Mutating a nanobody against a Streptomyces putative carbohydrate-binding protein

The target was a glycosyl hydrolase family 98 putative carbohydrate-binding module domain-containing protein from Streptomyces.

Target sequence, possibly one domain of the protein: MLVEAGLERVSDGLHTEPELTRGRSYKLAVACAGKGKITLSIALKDPIRRTMECDGVPLRQRLTASAAKVRIDTEGMPGSTGMVAWRLDKADK

Starting nanobody, with residues numbered sequentially along the chain: QVQLVESGGGLVQAGDSLRLSCAASGRTGSFYAMGWFRQALGKEREFVAVIDTVFGNTYYTDSVKGRFTISRDNAKNTVYLQMNSLKPEDTAVYYCARLRRVRYSSGISASGVDYWGQGTQVTVSS

Computed backbone of the complex, before any changes:
């Protein structure tokens, strides 16, 4: 079940704080198309930080909400350009 | 640069159907959404429907849900708006739009649009 999705420029980045259910699992898909790399940050109790290429291939990340609100952010590395797309869904059991 | 060309507008009666098309040409790039906005006389331009090229997400304004369907033909780089059960309230100029900023969990605004079509008139008579 979709929680949220969107499209942003790499230079602006994905910046969101969805309302989640503590202890519930979610699936995040992030894709970047253009030039360079982005960093993905998820502000959980045990933070997740990933670097990914802007090659159009989705990065898929499972997460368990440690709080009712969870920050999810991407930032383009210097010289990076293009578009970021994301989709956050509730995970199956 | 991108050009958007709408077609399919016209004058119809309440209860009729109409299909709008929007063909995109030029350097479209990757990762974008295509959608429709409309503007009735004396009103602000409002969001109608959107579909993205990445995950295939669709979103509709409440007043058209169940009546309008947005779809995309990737091979032709064309987006369609099938409008069924038309009402006089649907009368407006319909604009095709390309969006590079969109959030499907909140209201969709024109601020995410980077290219507009010239518009096609849809008139629904009683």
């Amino acid at each position: 079940m979709l929680v949220e999705a969107g499209l942003e420029r790499v230079s602006d980045g994905l910046h969101t704080e969805p309302e989640l259910t503590r202890g519930r699992s979610y699936k995040l898909a992030v894709a970047c198309a253009g030039k360079g790399k982005i960093t993905l940050s998820i502000a959980l109790k045990d933070p997740i930080r990933r670097t990914m290429e802007c090659d159009g291939v989705p990065l898929r990340q499972r997460l368990t909400a440690s709080a009712a609100k969870v920050r999810i952010d991407t930032e383009g590395m210097p010289g990076s350009t293009g578009m970021v797309a994301w989709r956050l869904d509730k995970a199956d059991k | 640069q991108v050009q958007l060309v709408e077609s399919g507008g016209g004058l119809v009666q309440a209860g009729d159907s109409l299909r709008l098309s929007c063909a995109a040409s030029g350097r479209t790039g990757s990762f974008y959404a295509m959608g429709w906005f409309r503007q009735a006389l004396g009103k602000e331009r409002e969001f109608v429907a959107v579909i993205d090229t990445v995950f295939g997400n669709t979103y509709y304004t409440d007043s058209v849900k169940g009546r309008f369907t947005i779809s995309r033909d990737n091979a032709k780089n064309t987006v369609y708006l099938q409008m069924n059960s038309l009402k006089p309230e649907d009368t407006a100029v319909y604009y095709c739009a390309r969006l590079r900023r969109v959030r499907y969990s909140s209201g969709i605004s024109a601020s995410g649009v980077d290219y507009w079509g010239q518009g096609t008139q849809v008139t629904v008579s009683s």

Every structure and every change in binding described here was computed, and none was measured.

The first step, N57S in CDR2, made the modelled interaction stronger. Asn57 had formed a hydrogen bond with target Arg87, and the shorter serine kept it. Elsewhere, binder Arg101 gained a salt bridge to target Asp12, while binder Tyr104 lost contact with target Gly6. These small shifts did not clearly explain the gain. The Ser57 design became the baseline, the design against which following mutations were made and compared.

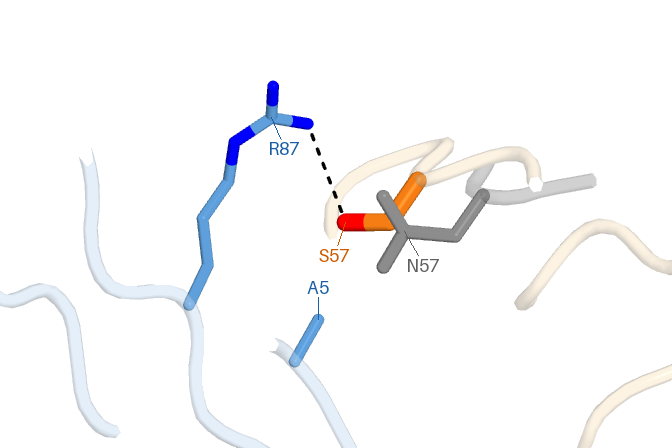
N57S with target Ala5 and Arg87, showing the old side chain in gray, the new one in orange and target residues in blue. Here and below, any dashes link polar atoms that lie close in one sampled model; the text follows the consensus of the predictions, so the two can differ.

With F55R, also in CDR2, predicted affinity decreased sharply. Phe55 had rested against target Ala29, Val30, Pro58, Ala85, Trp86 and Arg87, a largely nonpolar patch formed mostly by strands. Arginine lost that packing and put its positive charge near that of Arg87, and the nanobody adopted a different pose. Both lost burial and repulsion may have contributed. The baseline kept Phe55.

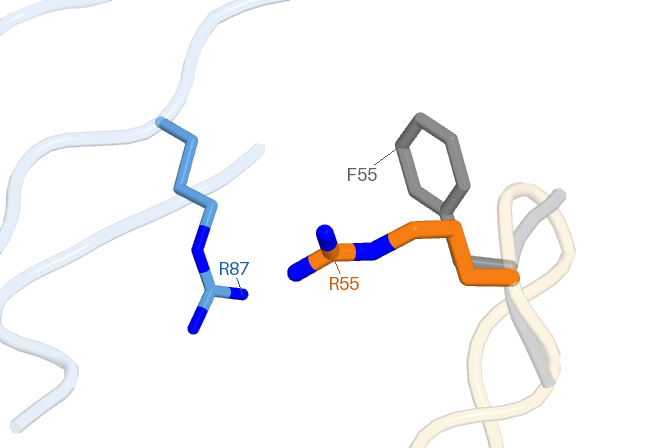
F55R near target Arg87, with the old binder laid onto the new pose.

D52F in CDR2 weakened the modelled interaction. Asp52 had only grazed target Leu7, whereas phenylalanine lay against both Gly6 and Leu7, and binder Tyr59 reached target Leu2. However, binder Val54 lost target Ala85, Arg101 lost its bridge to target Asp12, and Tyr104 lost its packing against target Ala5. The ring seemed to win its contacts at the expense of existing ones, and Asp52 stayed.

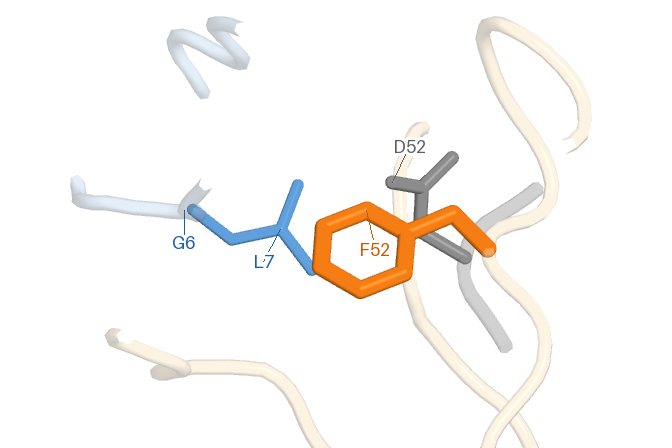
D52F beside target Gly6 and Leu7.

The next step combined F31V/R101K/Y104D, and predicted affinity fell steeply. In CDR1, Phe31 had covered target Ala31, Cys32, Ala33, Met83 and Ala85. In CDR3, Arg101 had formed salt bridges with target Glu8 and Asp12, and Tyr104 had leaned on target Ala5 while making a backbone hydrogen bond to it. The variant could not be placed reliably, so its contacts were unknown and no single mutation could be blamed. None was kept.

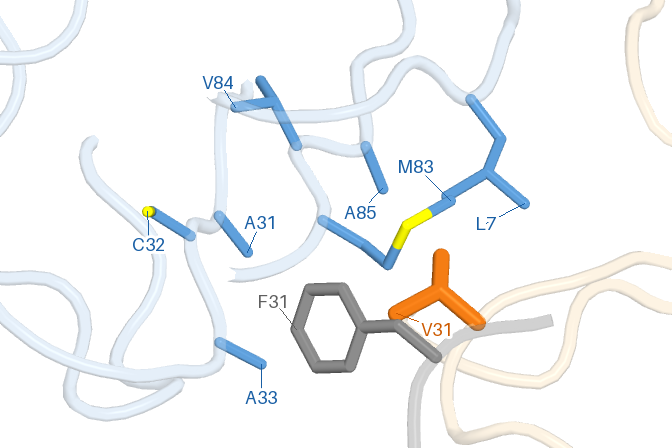
F31V with target Leu7, Ala31, Cys32, Ala33, Met83, Val84 and Ala85.

F55V left the modelled interaction much weaker. Valine is hydrophobic and carries no charge to repel target Arg87, yet it held no consistent contact with the target, and the pose changed. This suggested that nonpolar character alone was insufficient here, and that the side chain also needed the reach and breadth of the Phe55 ring. The baseline was unchanged.

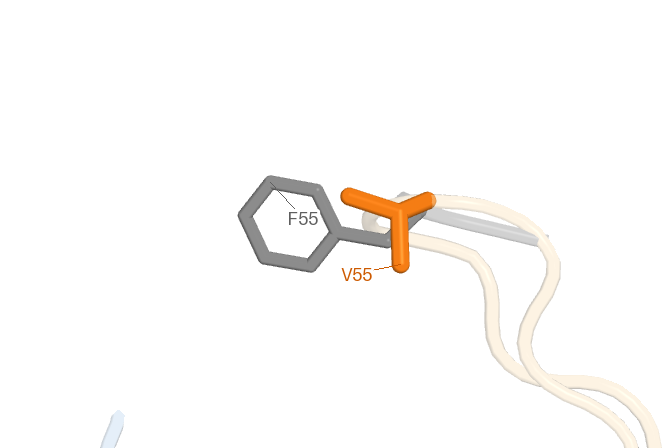
F55V with the old binder laid onto the new pose and no target residue close enough to be drawn.

A large decrease in predicted affinity followed S30G/R101E/R103Y. In CDR1, Ser30 had only brushed target Ala33, and glycine lost even that. Glu101 formed a salt bridge with target Arg9 but faced the negative charges of Glu8 and Asp12, the former partners of Arg101. In CDR3, Arg103 had hydrogen-bonded to the backbone of target His15 and rested on Trp86. Tyrosine kept the Trp86 contact and hydrogen-bonded to target Glu4 and Thr16 instead. The charge reversal at 101 was a plausible cause, though it was not tested alone, and all three mutations were dropped.

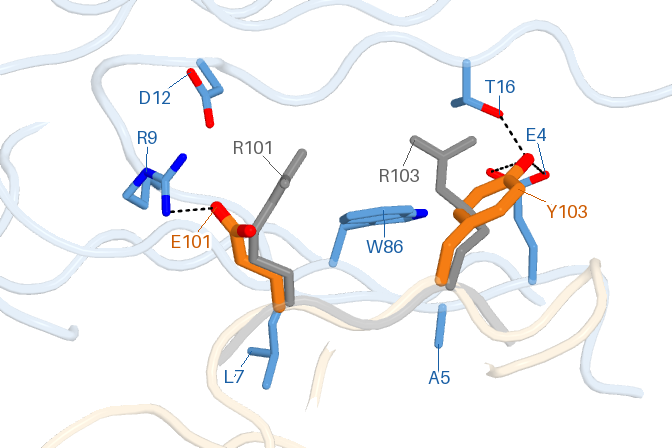
R103Y and R101E with target Glu4, Ala5, Leu7, Arg9, Asp12, Thr16 and Trp86.

Under F55Y, the modelled interaction became far weaker. Tyrosine adds only a hydroxyl to phenylalanine, but the pose shifted and, of the broad target patch under Phe55, only Arg87 remained in contact. The site may have had neither room nor a hydrogen-bonding partner for a polar tip on the ring. Phe55 was retained.

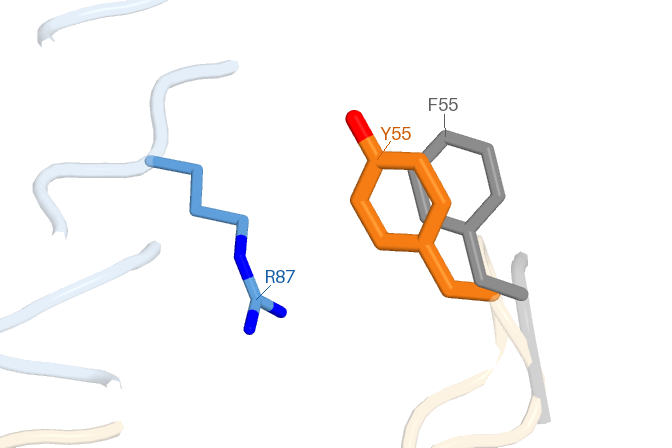
F55Y near target Arg87, with the old binder laid onto the new pose.

A33G, in the binder's CDR1, greatly decreased predicted affinity. Binder Ala33 had made only marginal contact with target Leu7, yet the glycine variant had no trustworthy placement on the target. So slight a contact did not explain the loss. Glycine makes a backbone more flexible, and the alanine may have helped hold the binding loops in shape. It stayed in the baseline.

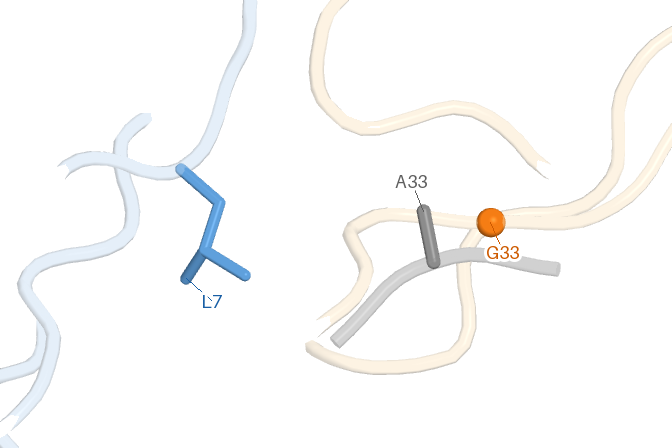
The binder's A33G mutation beside target Leu7.

Predicted affinity increased with R101V in CDR3. Arg101 had formed salt bridges with target Glu8 and Asp12, but it also sat near the like charge of target Arg9. Valine gave up both bridges and nestled against Glu8 and Arg9. Salt bridges on a protein surface often contribute little because water competes for the charges, so a compact, neutral residue may have suited this mixed-charge site better than either arginine or glutamate. Val101 joined Ser57 in the baseline.

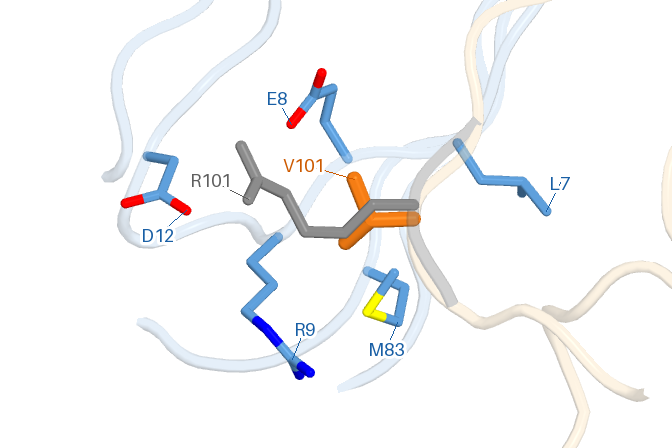
R101V with target Leu7, Glu8, Arg9, Asp12 and Met83.

S57D/R103Y/S105H weakened the modelled interaction severely. The step replaced three contacting residues: Ser57, hydrogen-bonded to target Arg87; Arg103, which met target His15 and Trp86; and Ser105 in CDR3, which lay against target Glu4. Aspartate might have been expected to pair with Arg87, but no dependable pose emerged to show whether it did. R103Y had now appeared in two steps with large predicted losses, though never alone. The baseline stood.

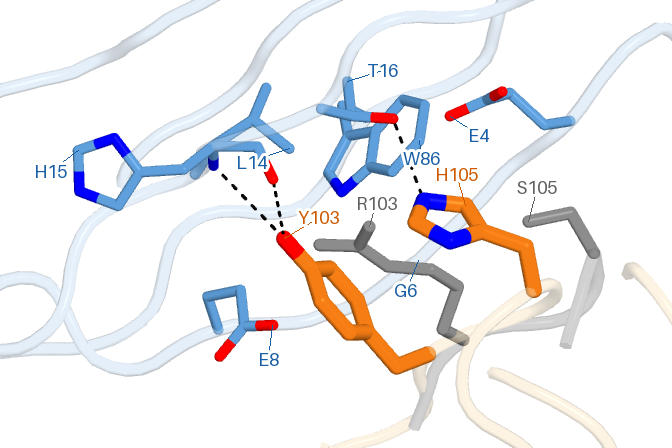
R103Y and S105H with target Glu4, Gly6, Glu8, Leu14, His15, Thr16 and Trp86.

The single mutation F31L brought a steep drop in predicted affinity. Leucine still touched target Ala33, Met83 and Ala85, but it no longer reached target Ala31 and Cys32. A surface built largely from small side chains probably suited a broad, flat ring better than a branched aliphatic group. Phe31 remained.

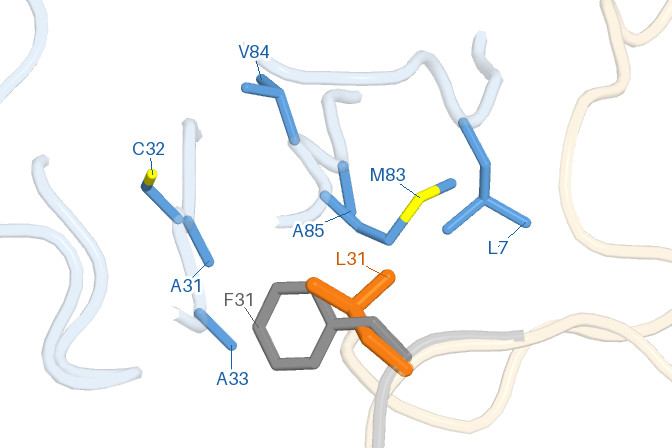
F31L with target Leu7, Ala31, Cys32, Ala33, Met83, Val84 and Ala85.

With F55V/R100W/Y104L, the modelled interaction was much weaker, and the pose changed. Val55 again found no lasting contact. In CDR3, Arg100 had rested on target Met83, whereas tryptophan lay against target Glu8 and Trp86 and made a backbone hydrogen bond to Leu7. The backbone bond at position 104 moved from target Ala5 to Val3, with leucine touching Leu2, as though the loop had slid along the strand. Because F55V alone had already caused a large predicted loss, little could be inferred about the other two mutations. All were discarded.

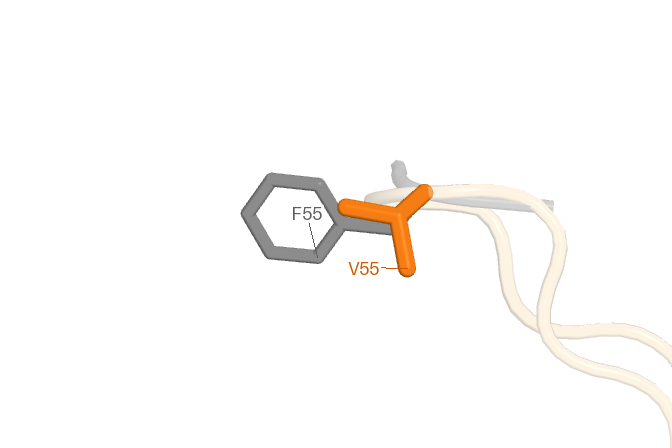
F55V from this triple mutant, with the old binder laid onto the new pose and no target residue near enough to be drawn.

R103G/Y104S/S105G decreased predicted affinity by a wide margin. It trimmed three consecutive CDR3 side chains, which had contacted target His15 and Trp86, Ala5, and Glu4, respectively. The variant's position on the target was too uncertain to read contacts from. Lost packing and the flexibility of two new glycines could both have mattered, and the baseline kept its loop.

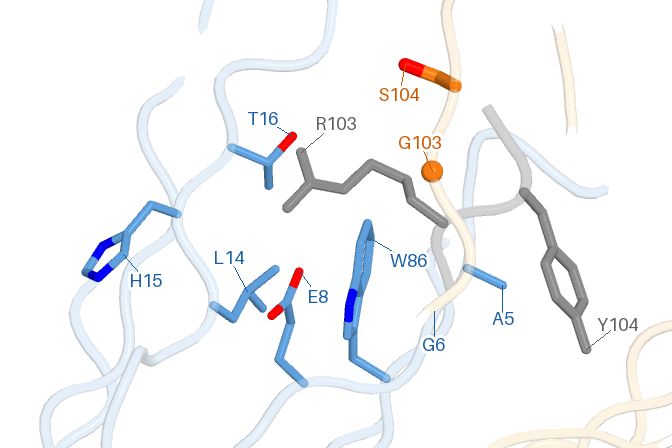
R103G and Y104S with target Ala5, Gly6, Glu8, Leu14, His15, Thr16 and Trp86, the variant laid onto the earlier design's pose.

S30D/V101I/S105A gave a weaker modelled interaction. Residue 30 stayed at the fringe, trading a faint contact with target Ala33 for one with Met83. Ile101 touched target Arg9 but not Glu8, where valine had touched both, and Ala105 lay against target Glu4 as serine had. These modest differences did not identify a cause, and the mutations were not carried forward.

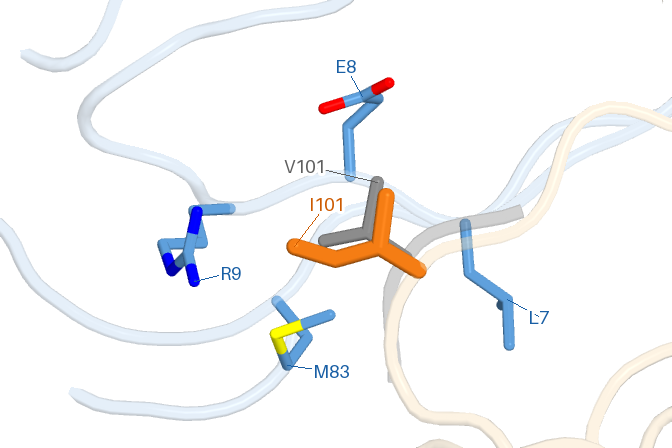
V101I with target Leu7, Glu8, Arg9 and Met83.

Predicted affinity fell heavily with F55L. Leucine retained target Ala29, Pro58, Ala85, Trp86 and Arg87, but lost Val30 and Ala31, both of which Phe55 touched in this baseline. Binder Ser57 also lost its hydrogen bond to target Arg87, and Val101 lost contact with target Glu8. Taken with arginine, valine and tyrosine, this suggested that the site needed both the shape and the nonpolar character of phenylalanine, which stayed.

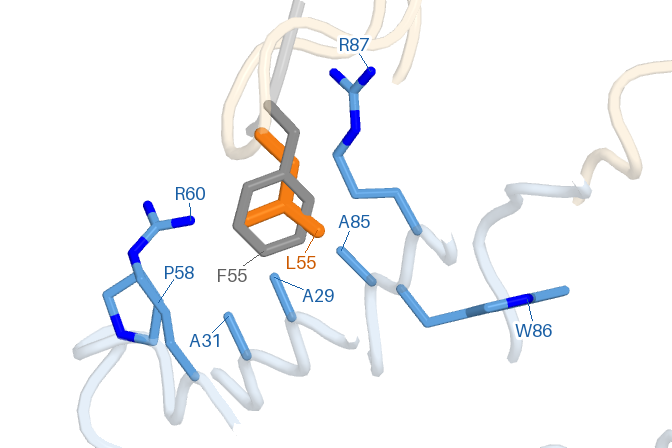
F55L with target Ala29, Ala31, Pro58, Arg60, Ala85, Trp86 and Arg87.

T53N/R100L/Y104I strengthened the modelled interaction. In CDR2, neither Thr53 nor Asn53 held a persistent target contact. Leu100 rested on target Met83 as arginine had, and Ile104 preserved both the packing and the backbone hydrogen bond with target Ala5. Leucine may have been a better match for the nonpolar methionine, and β-branched isoleucine may have favored a strand-like backbone. The contacts themselves did not explain the gain, however, and no mutation could be credited individually. All three were kept.

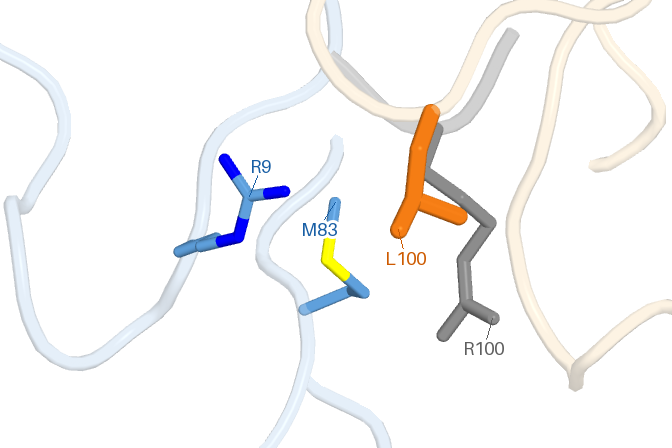
R100L with target Arg9 and Met83.

That design, T53N/N57S/R100L/R101V/Y104I, was the best overall, with a confidently modelled interface and a predicted affinity far above that of the starting nanobody.

Final sequence: QVQLVESGGGLVQAGDSLRLSCAASGRTGSFYAMGWFRQALGKEREFVAVIDNVFGSTYYTDSVKGRFTISRDNAKNTVYLQMNSLKPEDTAVYYCARLLVVRISSGISASGVDYWGQGTQVTVSS

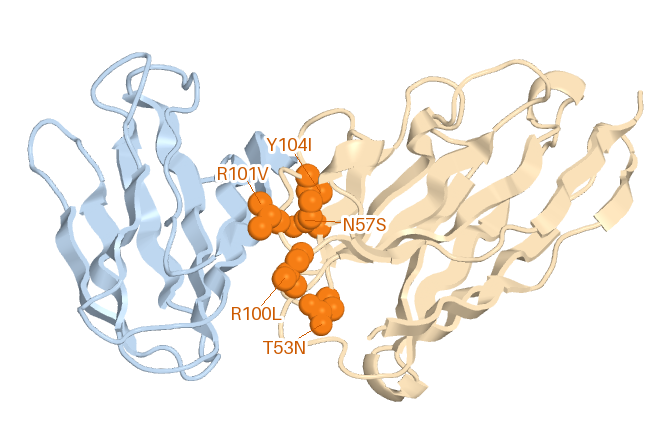
The whole final complex, with the target in pale blue, the binder in pale orange and side chains that differ from the start as orange spheres.

Against this target, the predictions favored two phenylalanines lying on the strands: binder Phe31 over target Ala31, Cys32, Ala33, Met83 and Ala85, and binder Phe55 over the patch around target Ala29, Pro58, Ala85, Trp86 and Arg87. Nearby, binder Val54 touched target Ala85, and a small hydrogen-bonding serine at 57 suited target Arg87.

In CDR3, the favored design paired the backbones of Val102 and Ile104 with target Leu7 and Ala5. It placed nonpolar Leu100 on target Met83 and compact, neutral Val101 against target Arg9. It also kept Arg103, which in the final complex formed a salt bridge with target Glu4, hydrogen-bonded to Thr16 and rested on Trp86, with little Ser105 alongside Glu4. Of these CDR3 choices, only Val101 was tested alone.

The predictions argued against replacing either phenylalanine, even conservatively, and against a bulky ring at binder position 52 or glycine at binder position 33. Less directly, they disfavored a negative charge at 101 and stripping the side chains from positions 103 to 105.